Minibinder design against a bacterial phosphoenolpyruvate synthase regulatory protein

The binder covers an exposed, largely hydrophobic helix face on the target, a bacterial phosphoenolpyruvate synthase regulatory protein, along with a neighbouring strand and loops. All structures and outcomes here are computed, with each effect judged from a predicted interface rather than measured.

Target sequence: MHFALDNDDGARTRHYNAADIILVGVSRSGKTPTSLYLALQFGIRAANYPLTEDDLYDNQLPKALREHKDKLFGLLIDTDRLVKIRQERRAGSRYSSYQQCQQEQRAIQGIYITHGIPSLDVSEMSVEEIATRILQMTGLKRRIG

Starting binder, 63 residues in three helices: MEELLRELRRLITELAEMMMNGAPFEKIEEQQRKIREVKDRLGGKYPEKFKVYNEIVKEYDND

Predicted starting complex, target first:
């Protein structure tokens, strides 16, 4: 994983402090397209955090997110759909296997429940619908300017 | 015409990468302004600007 946040705690803190919302979810759960839509259509400062396999199995929030719990929003996606999306990028791997996808979704849902993170099943939704529903659920408002 | 659509595609692709890498929001918002300018220059002449956005979003749905 190569995010600017991995190796600079000060930059991570400033980034998440500046964010309006932090999207969490497994790889290919729709974080990037959703954050793009929120930014481009509503001017929302949307940040992303890709939970790793290690994060998922600890049932704890990563250290970087613990001070920003009030900004977290979780994405969930059907295991079958996640498998299909991942296979388009890397077929025949453990990453795209049904077992891995199922384990990741079960674990991340457990994290959302344990830590009170609002979440949304996006399996049958367009990016526009997802973004609109997030605004309804969080009360976030379009940024002016 | 085709140059503006290529520019829009490039700018949105860069924005997706900036957001994935946690670029400062000031830089992200500067990129948003560039995208708005290109969209304004396209106006209603090129309804395909919506399609370009959706195509790029699908390509960067990996994290």
């Amino acid at each position: 994983m190569h995010f600017a946040l991995d190796n600079d705690d000060g930059a991570r803190t400033r980034h998440y402090n500046a964010a309006d919302i932090i999207l969490v979810g497994v790889s290919r759960s729709g974080k990037t397209p959703t954050s793009l839509y929120l930014a481009l259509q509503f001017g929302i400062r949307a940040a992303n955090y890709p939970l790793t396999e290690d994060d998922l199995y600890d049932n704890q929030l990563p250290k970087a997110l613990r001070e920003h719990k009030d900004k977290l929003f979780g994405l969930l996606i059907d295991t079958d759909r996640l498998v299909k999306i991942r296979q388009e990028r890397r077929a025949g791997s453990r990453y795209s296997s049904y077992q891995q996808c199922q384990q990741e979704q079960r674990a991340i849902q457990g994290i959302y429940i344990t830590h009170g993170i609002p979440s949304l099943d996006v399996s049958e939704m367009s990016v526009e619908e997802i973004a609109t529903r997030i605004l309804q659920m969080t009360g976030l408002k379009r940024r002016i300017g | 015409m085709e140059e503006l659509l290529r520019e829009l595609r490039r700018l949105i692709t860069e924005l997706a990468e900036m957001m994935m890498n946690g670029a400062p929001f000031e830089k992200i918002e500067e990129q948003q302004r560039k995208i708005r300018e290109v969209k304004d220059r396209l106006g209603g002449k090129y309804p395909e600007k919506f399609k370009v956005y959706n195509e790029i979003v699908k390509e960067y749905d990996n994290d």

Each mutant is compared with the parent sequence, meaning the best design so far. Edits are always in the binder.

1. Met19→His, Phe25→Tyr and Asn62→Gln come first. Met19 lies against target Ser35, Leu36 and Ala39, Phe25 against target His15, Ala18, Ala19 and Arg45 to Ala47, and Asn62 against target Arg28. The mutant is expected to be a far weaker binder, and has no reliable placement. Adding polar groups at two mostly nonpolar contacts may be responsible.

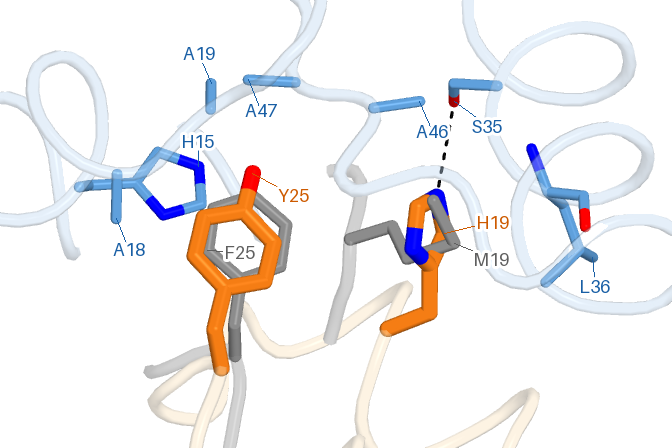
Phe25→Tyr and Met19→His near target His15, Ala18 and Leu36, with old side chains gray, new ones orange and target residues blue. Here and below, any dashes link polar atoms that lie close in one sampled model; the text counts only contacts that most of the models share.

2. Leu15→Phe alters a contact with target Leu36 and Leu40, Ala23→Met a loop residue grazing target His15, and Phe25→Leu the ring beside the target strand. Together they are predicted to weaken binding greatly. No trustworthy pose emerges; position 15 may be overfilled, or position 25 underfilled.

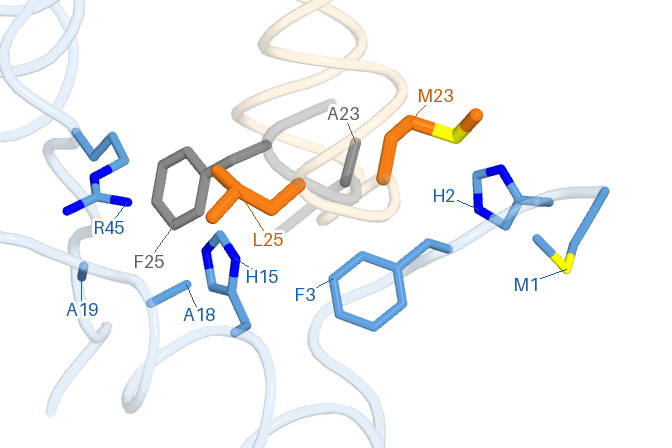
Phe25→Leu and Ala23→Met near target Phe3, His15 and Arg45.

3. Leu15→Arg comes with Glu59→His and Asp61→Glu. Leu15 rests on the two target leucines, Glu59 has no steady contact, and Asp61 skims target Arg28, Pro33 and Ile85. This mutant underperforms badly in silico. Its docking is uncertain, plausibly because a charge now faces hydrocarbon.

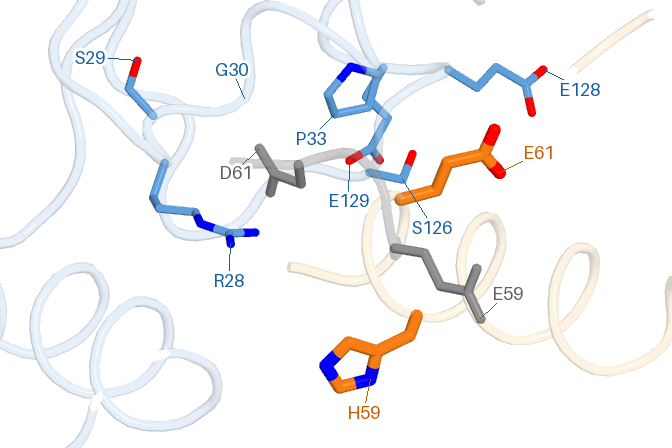
Asp61→Glu and Glu59→His overlaid on the parent's pose, near target Arg28, Pro33 and Glu128.

4. In Met20→Lys, Tyr53→Phe and Asp61→Ala, the old residues respectively touch target Thr32, touch target Leu40 and brush target Arg28, Pro33 and Ile85. The set is predicted to strengthen binding and becomes the parent sequence. Phe53 reaches target Leu36, Tyr37 and Leu40, while Lys20 and Ala61 make only glancing contact. Losing the hydroxyl may let the ring settle onto nonpolar surface, though no edit is isolated.

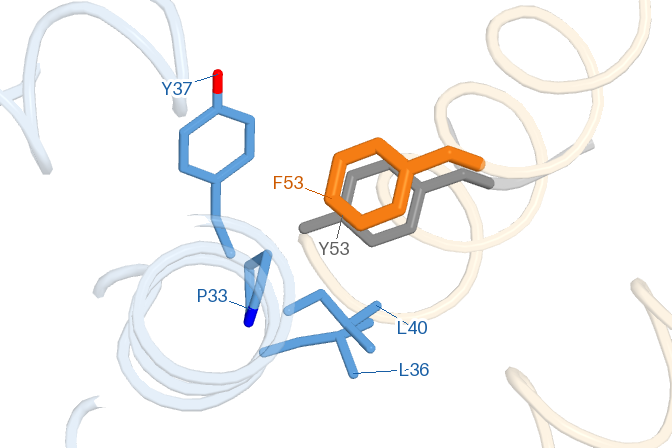
Tyr53→Phe beside target Leu36, Tyr37 and Leu40.

5. Next are Ala16→Ser, Gly22→Ser and Lys27→Phe. Ala16 sits on target Leu36, Gly22 just reaches target His15, and Lys27 has no regular partner. A weaker binder is expected. Ser16 keeps its contact and Ser22 leans on His15, but the pose shifts: despite some new contacts, binder Ile12 and Phe53 leave Leu36 and Met19 leaves target Ala39. That lost packing probably outweighs the gains.

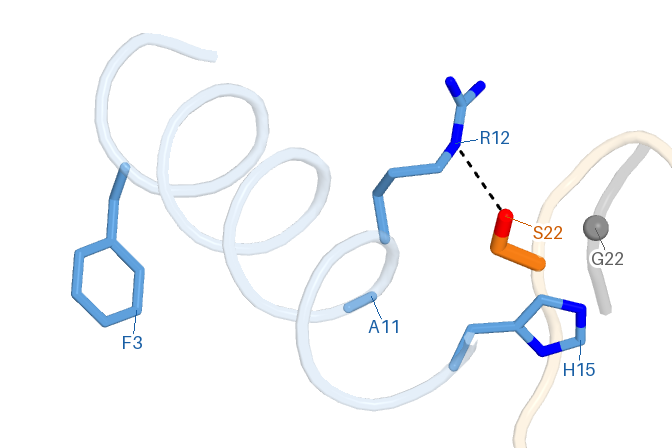
Gly22→Ser near target Phe3, Arg12 and His15.

6. Asn62→Asp and Asp63→Ser change the tail, where Asn62 forms a backbone hydrogen bond with target Arg28 and Asp63 grazes target Ser27, Arg28 and Arg89. Predicted binding is about unchanged, so the parent sequence stays. Asp62 bonds to Arg28 backbone to backbone but approaches the like-charged target Glu88, perhaps offsetting any gain.

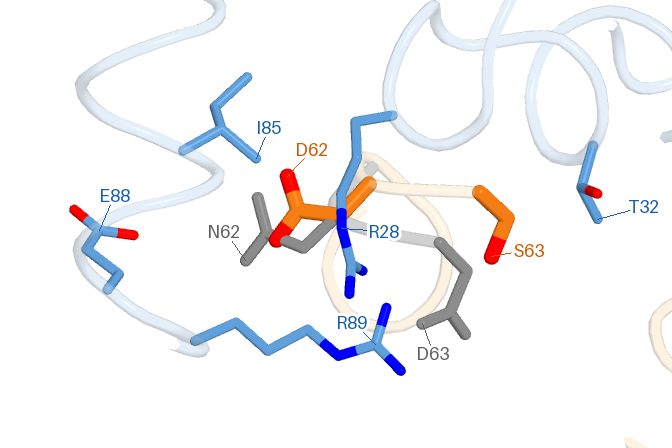
Asn62→Asp and Asp63→Ser near target Arg28, Glu88 and Arg89.

7. Met19→Ile is paired with Phe50→His. Met19 covers target Ser35, Leu36 and Ala39, while Phe50 makes no lasting target contact. The pair outperforms the parent sequence in silico and replaces it. Ile19 retains Ser35 and Leu36, and His50 stays off the interface. A less flexible hydrophobic side chain may suit position 19, but either edit could be responsible.

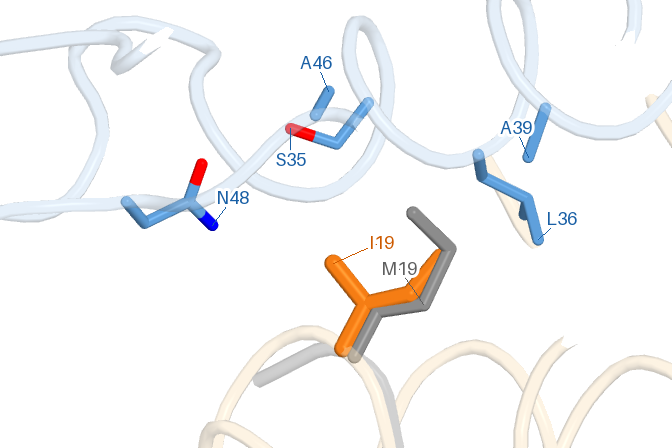
Met19→Ile beside target Ser35, Leu36 and Ala39.

8. Tyr60→Phe, at a contact with target Thr32, joins Asn62→Asp and Asp63→Ser, where both old residues make backbone hydrogen bonds with target Arg28. The mutant performs about equally in silico and is not kept. Phe60 still meets Thr32, suggesting the hydroxyl is dispensable. Asp62 holds Arg28, and Ser63 bonds to the backbone of target Lys31.

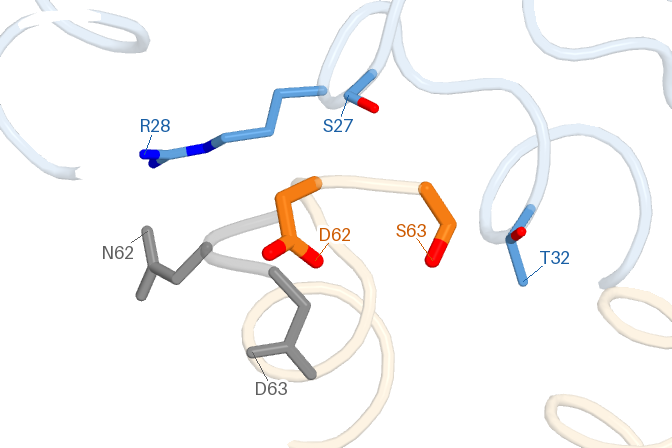
Asn62→Asp and Asp63→Ser near target Ser27, Arg28 and Thr32, with the old binder overlaid on the new pose.

9. Phe25→Ile and Asn62→Ile replace the ring between target His15 and the strand, and a residue bonded to target Arg28. Binding is predicted to weaken sharply. The model finds no convincing arrangement, possibly because a short, branched side chain cannot fill the ring's space.

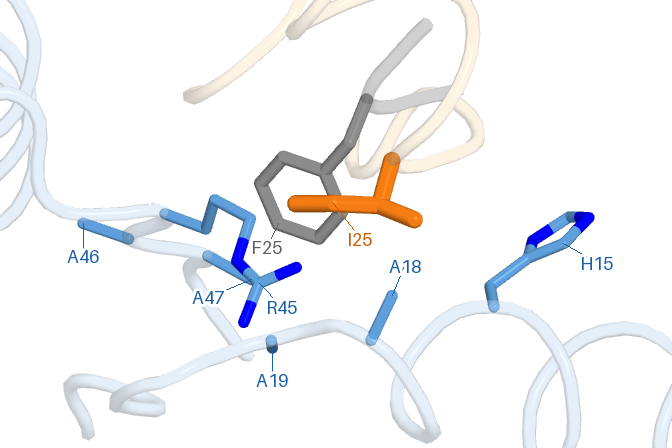
Phe25→Ile among target His15, Ala18, Ala19 and Arg45 to Ala47.

10. Ile28→Gln changes a residue without a steady partner, and Val57→Ala trims one resting on target Pro33 and Val127. This is expected to be a stronger binder, and both edits carry forward. Gln28 grazes target His15 and Ala57 only skims Pro33. Binder Phe53 now reaches Val127, Tyr60 reaches Pro33 and Ile12 reaches target Leu40, although Gln32 loses its hydrogen bond to target Ala39. The smaller residue may let its neighbours move closer.

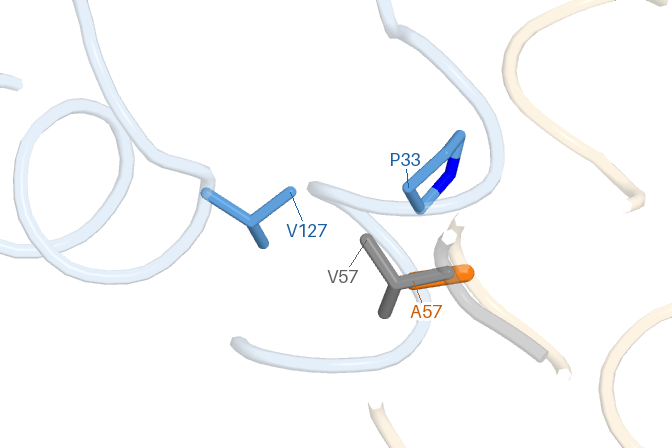
Val57→Ala beside target Pro33 and Val127.

11. Lys49→Ile accompanies Asn62→Asp and Asp63→Ser. Lys49 has no consistent target contact, Asn62 lies on target Arg28, and Asp63 makes a backbone hydrogen bond with target Ser27. The mutant outperforms in silico and becomes the parent sequence. Ile49 stays off the target and the tail contacts loosen, so contacts don't explain the gain. The tail pair made little difference in earlier backgrounds, which tentatively points to Ile49.

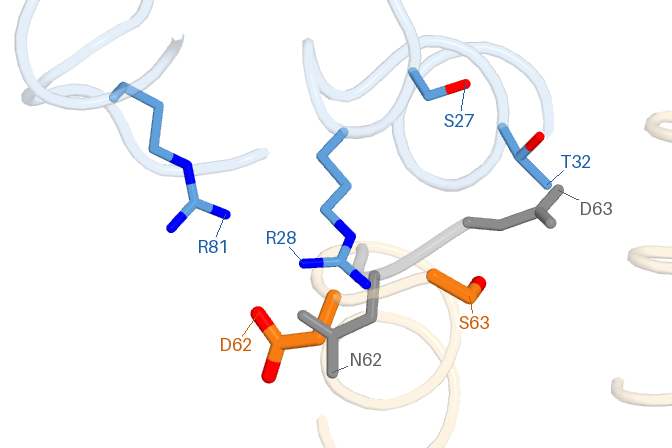
Asn62→Asp and Asp63→Ser near target Ser27, Arg28 and Arg81.

12. With Ala23→Met and Lys27→Arg, one old residue brushes target His15 and the other has no stable contact. Predicted binding holds level, and neither edit is kept. Both positions remain peripheral, suggesting that mutant 2 suffered from its other edits.

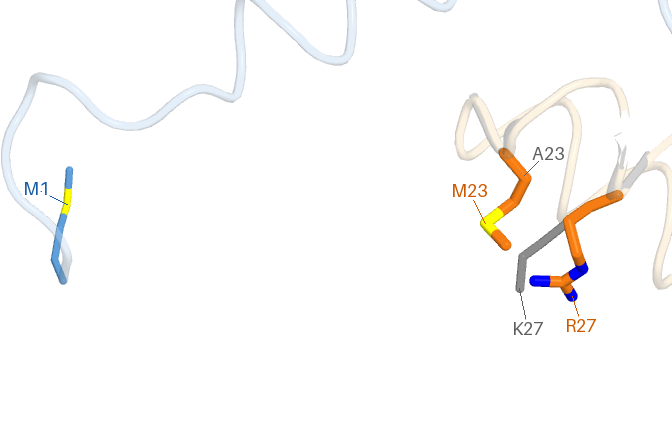
Ala23→Met and Lys27→Arg, with target Met1.

13. Ile19→Glu alters the contact with target Ser35 and Leu36, and Ala61→Ile enlarges a residue skimming target Arg28 and Pro33. The combination is predicted to weaken binding. Glu19 hydrogen-bonds to Ser35 but gives up Leu36, while Ile61 presses on Pro33. The new bond probably cannot repay the lost hydrophobic contact.

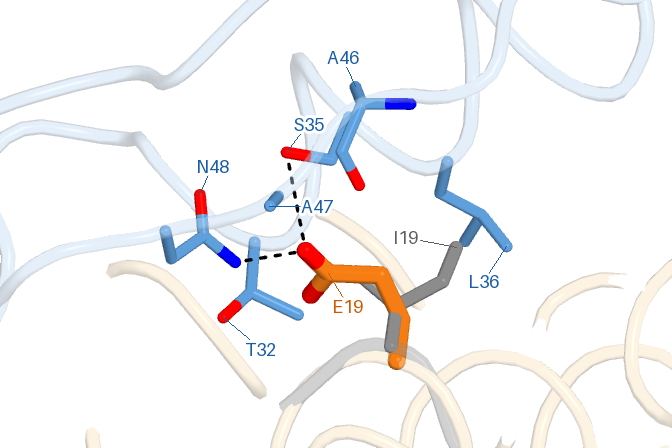
Ile19→Glu near target Ser35, Leu36 and Asn48.

14. Asn21→Asp edits a residue just reaching target His2 and Phe3, while Phe25→Met replaces the ring beside target His15 and the strand. The mutant underperforms in silico. Asp21 loses its faint contacts, yet Met25 keeps all the ring's partners. A flexible chain may fill this site less snugly, though the added charge could also contribute.

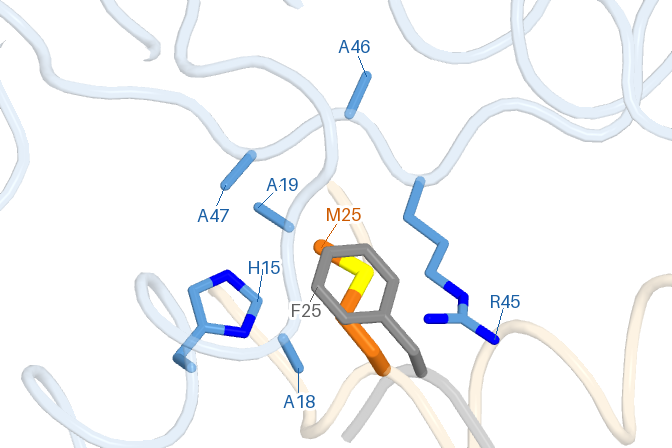
Phe25→Met among target His15, Ala18, Ala19 and Arg45 to Ala47.

15. Leu15→Arg, Ile19→Pro and Ile56→Ser change three residues around target Leu36; the first two lie against it and the third grazes it. A much weaker binder is expected, with no dependable pose. Arginine likely clashes with the nonpolar surface, and proline may disrupt the first helix.

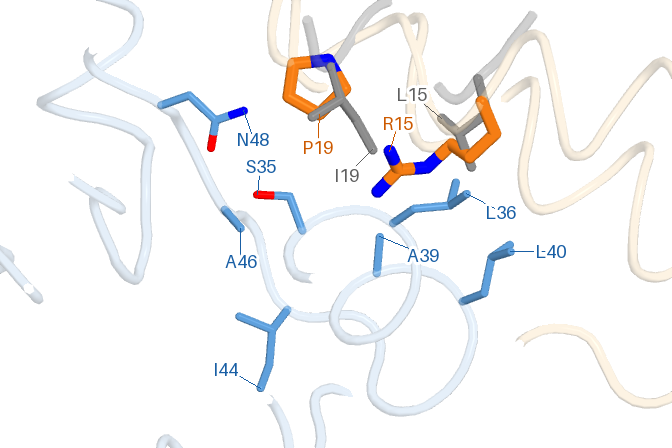
Leu15→Arg and Ile19→Pro overlaid on the parent's pose, near target Ser35, Leu36 and Leu40.

16. Met18→Leu, Gln32→Leu and Tyr60→Phe are made together. Met18 has no steady target contact, Gln32 touches target Ala39, and Tyr60 covers target Thr32 and Pro33. In silico the mutant roughly matches the parent sequence, which stays. Leu32 adds target Leu40 while Phe60 drops Pro33, possibly an even trade.

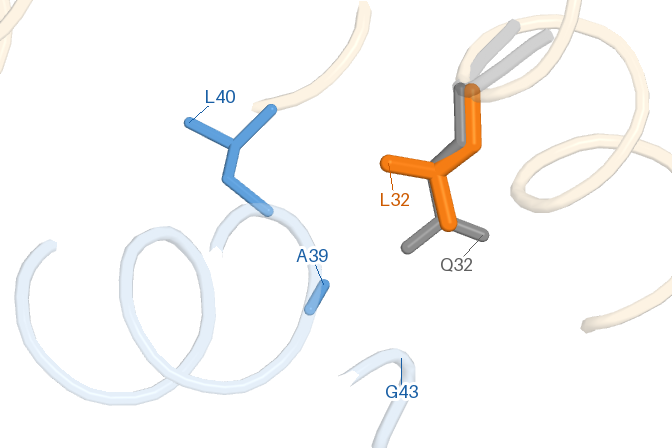
Gln32→Leu beside target Ala39, Leu40 and Gly43.

The best design is mutant 11, which carries the edits of mutants 4, 7, 10 and 11. It far outperforms the start in silico and has a confidently predicted interface.

Final sequence: MEELLRELRRLITELAEMIKNGAPFEKQEEQQRKIREVKDRLGGKYPEIHKVFNEIAKEYADS

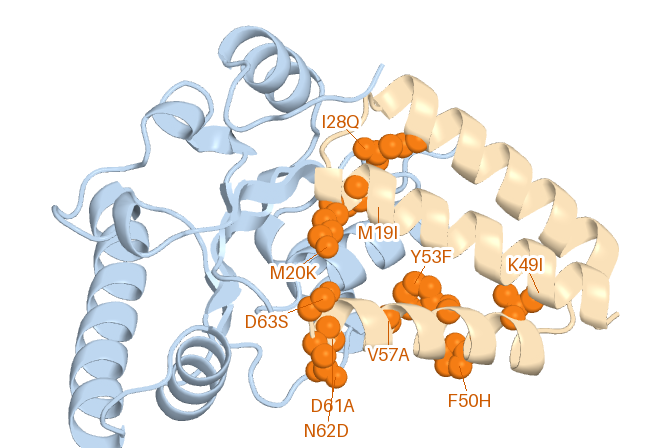
The final complex, with the target pale blue, the binder pale orange and side chains that differ from the start as orange spheres.

The predictions favor hydrophobic cover for target Leu36 and Leu40, supplied by binder Ile12, Leu15, Ala16, Ile19, Ile35 and Phe53. Position 25 appears to want phenylalanine, set between target His15 and the strand, with binder Glu29 forming a salt bridge to target Arg45 nearby. A small residue at 57 appears to leave room for the aromatics at 53 and 60 to reach target Val127 and Pro33. The binder's tail is more tolerant, and its hydrogen bonds seem dispensable.

The predictions argue against charge or extra bulk at 15, polar residues or proline at 19, and replacing Phe25. Since every mutant combines edits, these preferences are inferred from patterns across the series.